The binder, a 116-residue nanobody, covered a largely helical surface of charged multivesicular body protein 1a from Plagiorchiida, where charged and polar side chains lie among patches of leucine and isoleucine. All structures and binding outcomes here were computed, and none came from an assay.

Target sequence: MVSVVRKQKYRIQRDINALQLQNKRVTADIKKRAKDGRLDEAKILARELVNSRKAVSRLYAAGAHLDCIISELNYQATTSKLTNSIQSATSVMKSMSALMKVSP

Starting nanobody: QVQLVESGGGLVQPGGRLRLSCAASGFTSKIYKMQWYRQSPGTERELVAAIMSFSGFTDYGDSVKGRFTISRDNAKTTVYLEMNSLKPEDTATYYCSAVTEGGRYWGRGTQVTVSS

In silico complex, binder last:
């Protein structure tokens, strides 16, 4: 169970890294188009950059929430020998789904 | 031979629903993000929804939150947009987009018309 949550955190970090690299490229593209007088195109890219930065912030927040889940799972493993592992897995999956907004 | 092919557009009454599909093929680079954009005549193109490839994290434009759902078929490179409670202001051409290490790719678009 903990390994599943850690794998999801790794995937979030990969998404953050990809977005930050893209944001750097988009920033340079905005500057180039603005210098060329293509202000409408620069404006579209600027809005995309704003949305992408918001997504990065939300991904960081999701990662932090997964850290809390990992801490809780480690605490449970330390303090008890659970006989209801299905109930624990369901709780983890519900928390991950709510954080990721993967399905309503 | 990279392609993004949208389908599922059409004419629908207010309050109705549609499901758009975008089939991605021919990509050799990893797709980091799939998105839906829309544009009405005389307006700027706007982001509707996005799904991140590694985590599956989703994001939505403010005007469509709670009404639209983006999803993908993990067995195929197909992305969907479920559109519920459609309004006349949702009338637009809807474009699929894929972001890769090699750049951004666009589909040709599919028309959605919500008419009272």
């Amino acid at each position: 169970m903990v390994s599943v949550v850690r794998k999801q955190k790794y995937r979030i970090q990969r998404d953050i890294n990809a977005l930050q690299l893209q944001n750097k490229r988009v920033t340079a593209d905005i500057k180039k188009r603005a210098k060329d007088g293509r202000l409408d195109e620069a404006k579209i890219l600027a809005r995309e950059l704003v949305n992408s930065r918001k997504a990065v912030s939300r991904l960081y927040a999701a990662g932090a929430h997964l850290d809390c889940i990992i801490s809780e799972l480690n605490y449970q493993a330390t303090t008890s020998k659970l006989t209801n592992s299905i109930q624990s897995a369901t709780s983890v999956m519900k928390s991950m789904s709510a954080l990721m907004k993967v399905s309503p | 031979q990279v392609q993004l092919v949208e389908s599922g557009g059409g004419l629908v009454q207010p309050g109705g629903r549609l499901r758009l599909s975008c089939a991605a093929s021919g990509f050799t680079s990893k797709i980091y993000k799939m998105q839906w954009y829309r544009q009405s005549p005389g307006t700027e193109r706007e982001l509707v929804a996005a799904i991140m490839s590694f985590s599956g994290f989703t994001d939505y434009g403010d005007s469509v939150k709670g009404r639209f759902t983006i999803s993908r078929d993990n067995a195929k490179t197909t992305v969907y947009l479920e559109m519920n409670s459609l309004k006349p202001e949702d009338t637009a051409t809807y474009y699929c987009s894929a972001v890769t290490e090699g750049g951004r790719y666009w589909g040709r678009g599919t028309q959605v018309t919500v008419s009272s």

Numbering is sequential along each chain and follows no antibody scheme. Mutated residues belong to the nanobody, and their contact partners to the target. Each design was compared with the parent sequence, the best one up to that point.

## Design 1: Ser55→Asp

Ser55 in CDR2 packed against the target's Arg11 and Ile12, hydrogen-bonded to Asp15, and made backbone hydrogen bonds with Gln8 and Asp15. The mutation was predicted to weaken binding severely. No reliable pose emerged, plausibly because a carboxylate replaced a small hydroxyl right beside the negative Asp15.

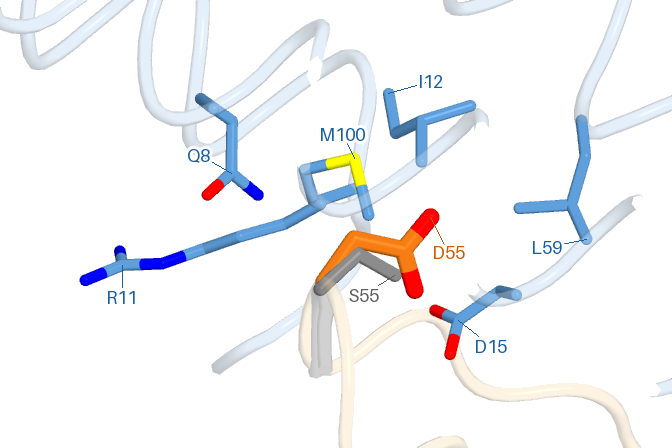
Ser55→Asp overlaid on the parent pose near Gln8, Arg11, Ile12 and Asp15, with the old side chain gray, the new one orange and target residues blue. Each close-up shows one of several predicted models, with close polar atoms joined by dashes; the text goes by what most predictions agree on, which may be fewer bonds.

## Design 2: Val99→Tyr

Val99 in CDR3 rested against the target's Gln22. The change was predicted to be neutral and was not kept. The larger ring found no partner beyond Gln22, and framework Leu47 lost contact with the target's Asn51.

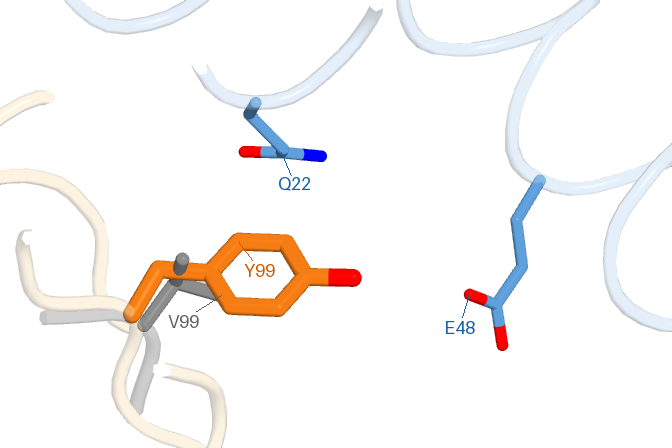
Val99→Tyr with target Gln22 and Glu48.

## Design 3: Tyr32→Gln

Tyr32 in CDR1 packed on the target's Ala18. This design scored above the parent sequence and replaced it. Gln32 kept that packing and added a hydrogen bond to Gln22, which may have outweighed the loss of the bond from framework Tyr37 to the target's Glu48.

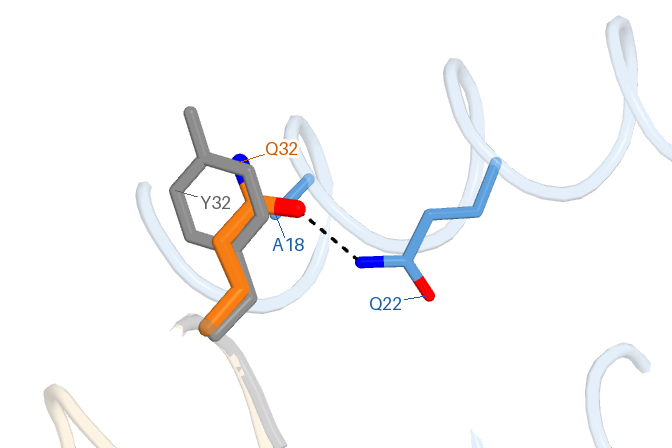
Tyr32→Gln with target Ala18 and Gln22.

## Design 4: Ser53→Tyr

Ser53 in CDR2 only grazed the target's Asp15. Tyrosine was predicted to be harmless but offered no gain, so serine stayed. The ring likewise made only glancing contact, suggesting that this side chain lay outside the close-packed interface.

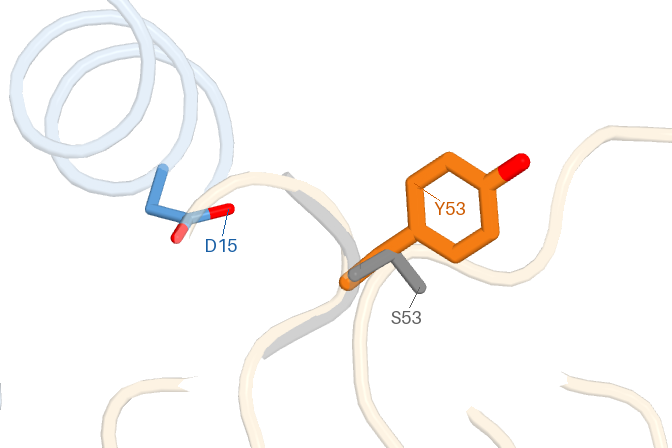
Ser53→Tyr beside target Asp15.

## Design 5: Phe57→Met/Val99→Tyr

Phe57 in CDR2 lay against the target's Arg58 and Leu59, and Val99 against Gln22. The pair was predicted to strengthen binding, and both mutations were carried forward. Met57 kept the old partners and also reached Ala55 and Met100, while Tyr99 still touched Gln22. Binder Thr58 gained a backbone hydrogen bond to the target's Arg58, though binder Lys65 came near the like-charged Lys101. Flexible methionine may have fitted this hydrophobic patch better, but it was never tried alone, and the earlier neutral result for Tyr99 came on a different parent.

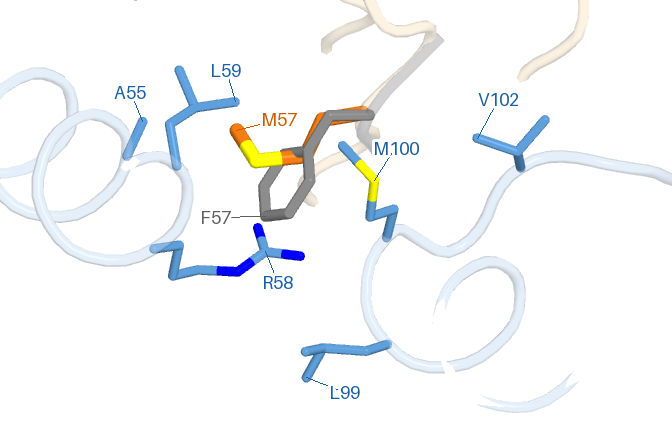
Phe57→Met among target Ala55, Arg58, Leu59 and Met100.

## Design 6: Arg104→Leu

Arg104 in CDR3 formed a salt bridge with the target's Glu48. Leucine was predicted to be beneficial, and this design became the parent sequence. Leu104 packed on Leu45 and Glu48, and the pose shifted. Binder Lys33 took over the salt bridge and also touched the target's Ser52, so the likely gain was hydrophobic contact without leaving Glu48 unpaired. Binder Gln32 traded its hydrogen bond to Gln22 for packing, while Met52 and Met57 lost the target's Leu19 and Ala55, respectively.

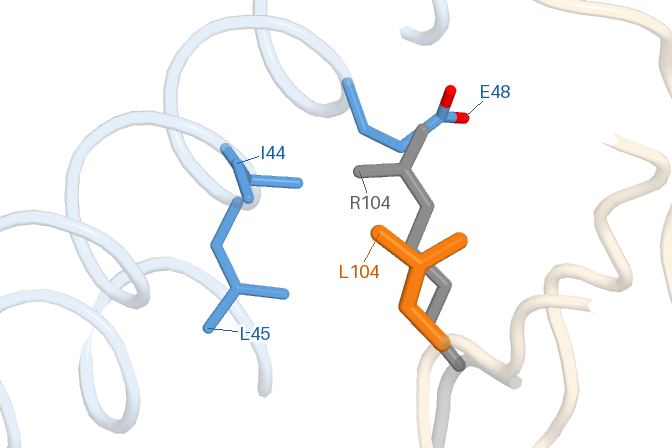
Arg104→Leu near target Ile44, Leu45 and Glu48, with the old binder overlaid on the new pose.

## Design 7: Gly56→Asn

Gly56 in CDR2 brushed the target's Asp15, Lys101 and Val102. The design scored level with the parent sequence and was set aside. Asn56 only skimmed Lys101 and Val102, apparently adding little. Binder Thr58 lost its backbone bond to the target's Arg58, and binder Lys65 approached that arginine.

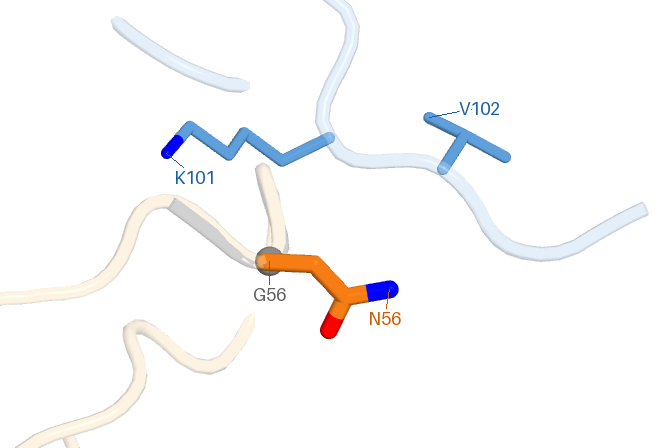
Gly56→Asn near target Lys101 and Val102.

## Design 8: Ser53→Ile/Ser55→Phe

Ser53 lay at the edge of the target's Asp15, while Ser55 was hydrogen-bonded to it and packed on Arg11 and Ile12. Together the mutations were predicted to be highly deleterious, leaving no dependable pose. Phe55, bulky and lacking a hydroxyl, was the likelier cause, since position 53 had accepted tyrosine, but neither mutation was isolated.

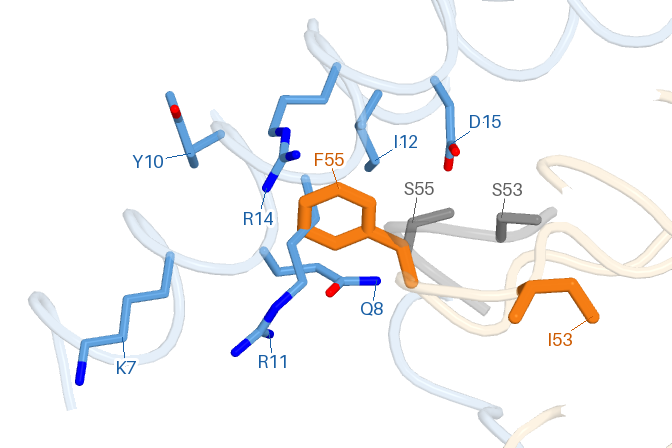
Ser53→Ile/Ser55→Phe overlaid on the parent pose near target Gln8, Arg11, Ile12 and Asp15.

## Design 9: Ser53→Thr

Ser53 had only marginal contact with the target's Asp15. Threonine left predicted binding about the same and was not adopted. Thr53 made a backbone hydrogen bond to Asp15, perhaps offset by the loss of the one between binder Thr58 and target Arg58.

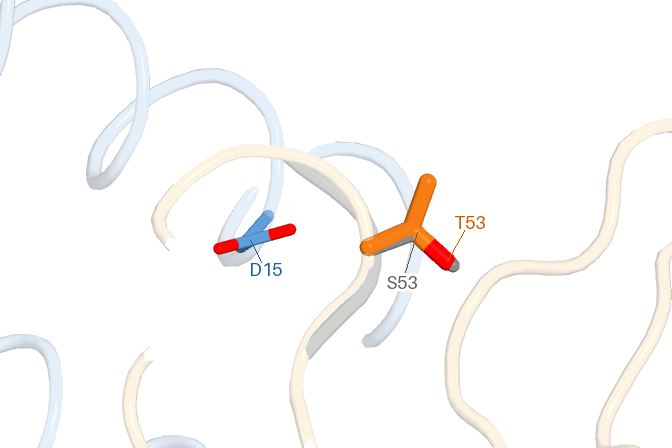
Ser53→Thr beside target Asp15.

## Design 10: Met52→Ser/Phe54→Ile

In CDR2, Met52 packed on the target's Ala55 and Leu59. Phe54 lay across Arg11, Arg14 and Asp15, with a backbone hydrogen bond to the last. This design scored far below the parent sequence and could not be placed with confidence. Shortening Met52 probably removed hydrophobic packing, and isoleucine offered no flat ring for the arginines to lie against. Either loss could have been responsible.

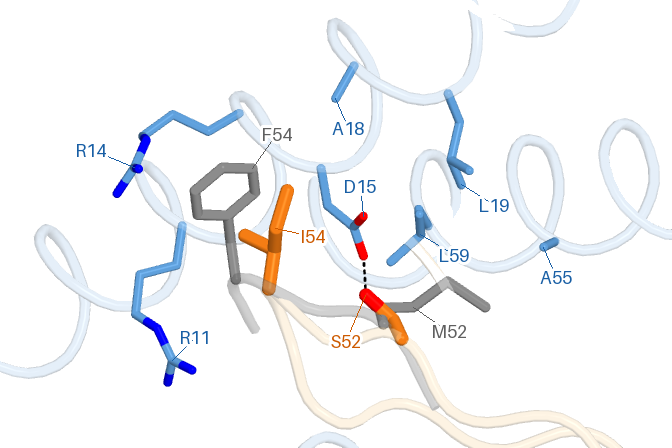
Met52→Ser/Phe54→Ile with target Arg11, Arg14, Asp15, Ala55 and Leu59.

## Design 11: Ser55→Val/Leu104→Met

Ser55 sat among the target's Gln8, Arg11, Ile12 and Asp15, and Leu104 against Leu45 and Glu48. The combination was predicted to be very harmful. Met104 kept leucine's partners. Val55 packed on Ile12 and Met100 and retained the backbone bond to Asp15, but lost the side-chain bond and the link to Gln8. Elsewhere, binder Met52 and Met57 gained packing, while Lys33 lost some and Gln35 lost its hydrogen bond to the target's Glu48. The missing hydroxyl seemed the likeliest cause, although Met104 could not be excluded.

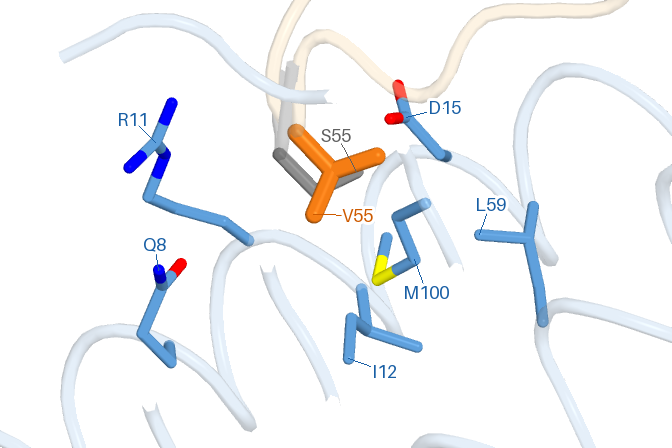
Ser55→Val among target Gln8, Arg11, Ile12, Asp15 and Met100.

## Design 12: Lys33→Asp

Lys33 in CDR1 packed on the target's Leu19 and Ser52 and formed a salt bridge with Glu48. Aspartate was predicted to weaken binding drastically, and no trustworthy pose remained. The charge reversal presumably turned attraction to Glu48 into repulsion, while the shorter chain gave up packing.

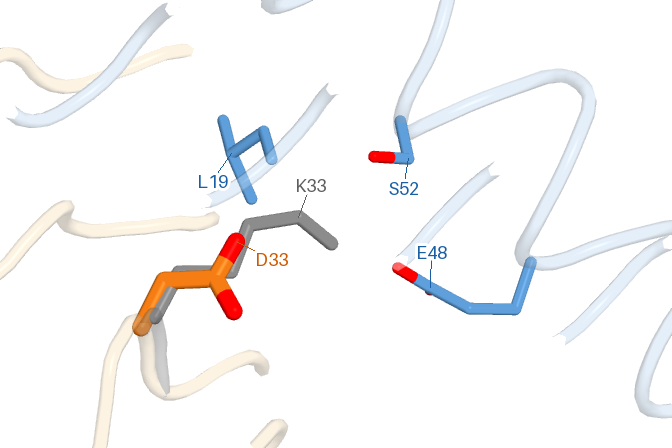
Lys33→Asp overlaid on the parent pose near target Leu19, Glu48 and Ser52.

## Design 13: Phe54→Lys/Tyr99→Lys

Phe54 covered the target's Arg11, Arg14 and Asp15. Tyr99 by now packed on Leu19, Gln22, Val26, Glu48 and Ser52 and hydrogen-bonded to Asn23. With both lysines, the design scored far below the parent sequence. Its pose was uncertain, but Lys54 would have faced like-charged arginines, and Lys99 would have lacked the ring's broad surface. Their effects could not be separated.

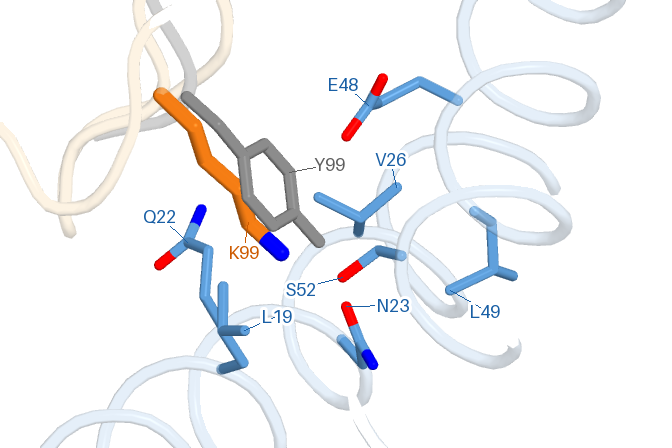
Tyr99→Lys overlaid on the parent pose among target Leu19, Gln22, Asn23, Val26, Glu48 and Ser52.

## Design 14: Tyr99→Asp

Tyr99 spanned the target helices carrying Leu19 and Glu48. This mutation was predicted to be deleterious. Asp99 lost the ring's packing and its bond to Asn23 and placed a negative charge near Glu48. Binder Gln32, Lys33 and Gln35 also lost contacts. Tyrosine, neutral at first, had apparently become useful in the shifted pose.

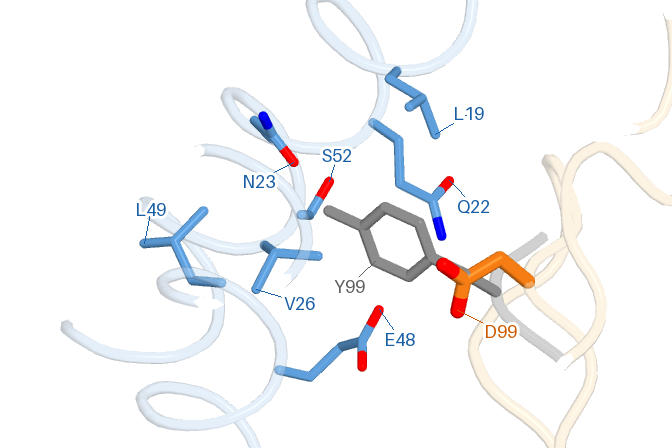
Tyr99→Asp among target Leu19, Gln22, Asn23, Val26, Glu48 and Ser52.

## Design 15: Ser53→Ala

Ser53 lightly touched the target's Asp15. Removing its hydroxyl was predicted to be neutral, and the parent sequence stood. Ala53 made the same faint contact, suggesting that the hydroxyl contributed little. The backbone bond from binder Thr58 to target Arg58 again disappeared without evident cost.

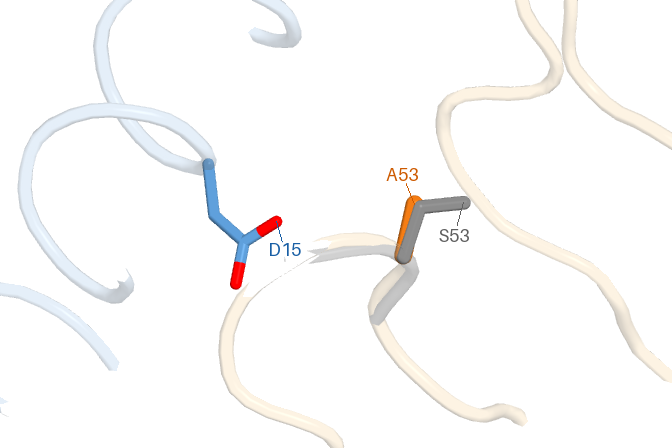
Ser53→Ala beside target Asp15.

## Design 16: Phe54→Tyr/Ser55→Asp

Phe54 and Ser55 both packed on the target's Arg11 and hydrogen-bonded to Asp15. The double mutation was predicted to weaken binding greatly and gave no credible pose. Asp55 alone had done the same in the starting nanobody, so the result revealed little about Tyr54.

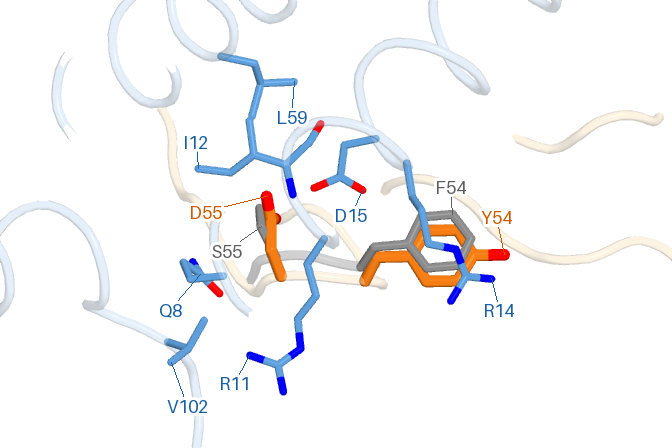
Phe54→Tyr/Ser55→Asp overlaid on the parent pose near target Gln8, Arg11, Arg14 and Asp15.

## What the predictions favored

The best sequence was design 6, carrying Tyr32→Gln/Phe57→Met/Val99→Tyr/Arg104→Leu. It scored far above the starting nanobody, with a confidently predicted interface.

Final nanobody: QVQLVESGGGLVQPGGRLRLSCAASGFTSKIQKMQWYRQSPGTERELVAAIMSFSGMTDYGDSVKGRFTISRDNAKTTVYLEMNSLKPEDTATYYCSAYTEGGLYWGRGTQVTVSS

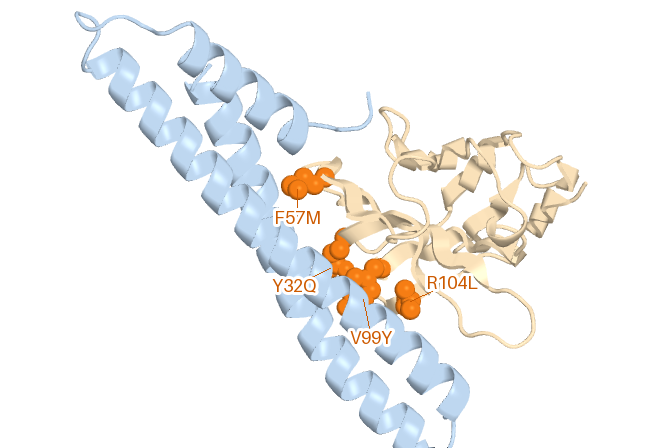
The final complex, with the target pale blue, the binder pale orange and side chains that differ from the start as orange spheres.

Around the target's Asp15, the predictions favored a small hydroxyl at binder position 55, where every design lacking serine fared far worse. Phe54 against the target's arginines and the methionines at 52 and 57 against Leu59 supplied packing, although none was varied alone. Binder positions 53 and 56 tolerated single mutations without gain.

Around the target's Glu48, the preferred arrangement was a long positive side chain at binder position 33, hydrogen bonds from Gln35 and Tyr37, an aromatic ring at 99 and hydrophobic leucine at 104. Glutamine was favored over tyrosine at 32, beside the target's Gln22. The binder's Glu44 and Asp59, never mutated, held salt bridges with the target's Arg47 and Arg58, respectively.

The clearest thing to avoid was negative charge near the target's Asp15 or Glu48: aspartate at binder position 33, 55 or 99 weakened predicted binding every time.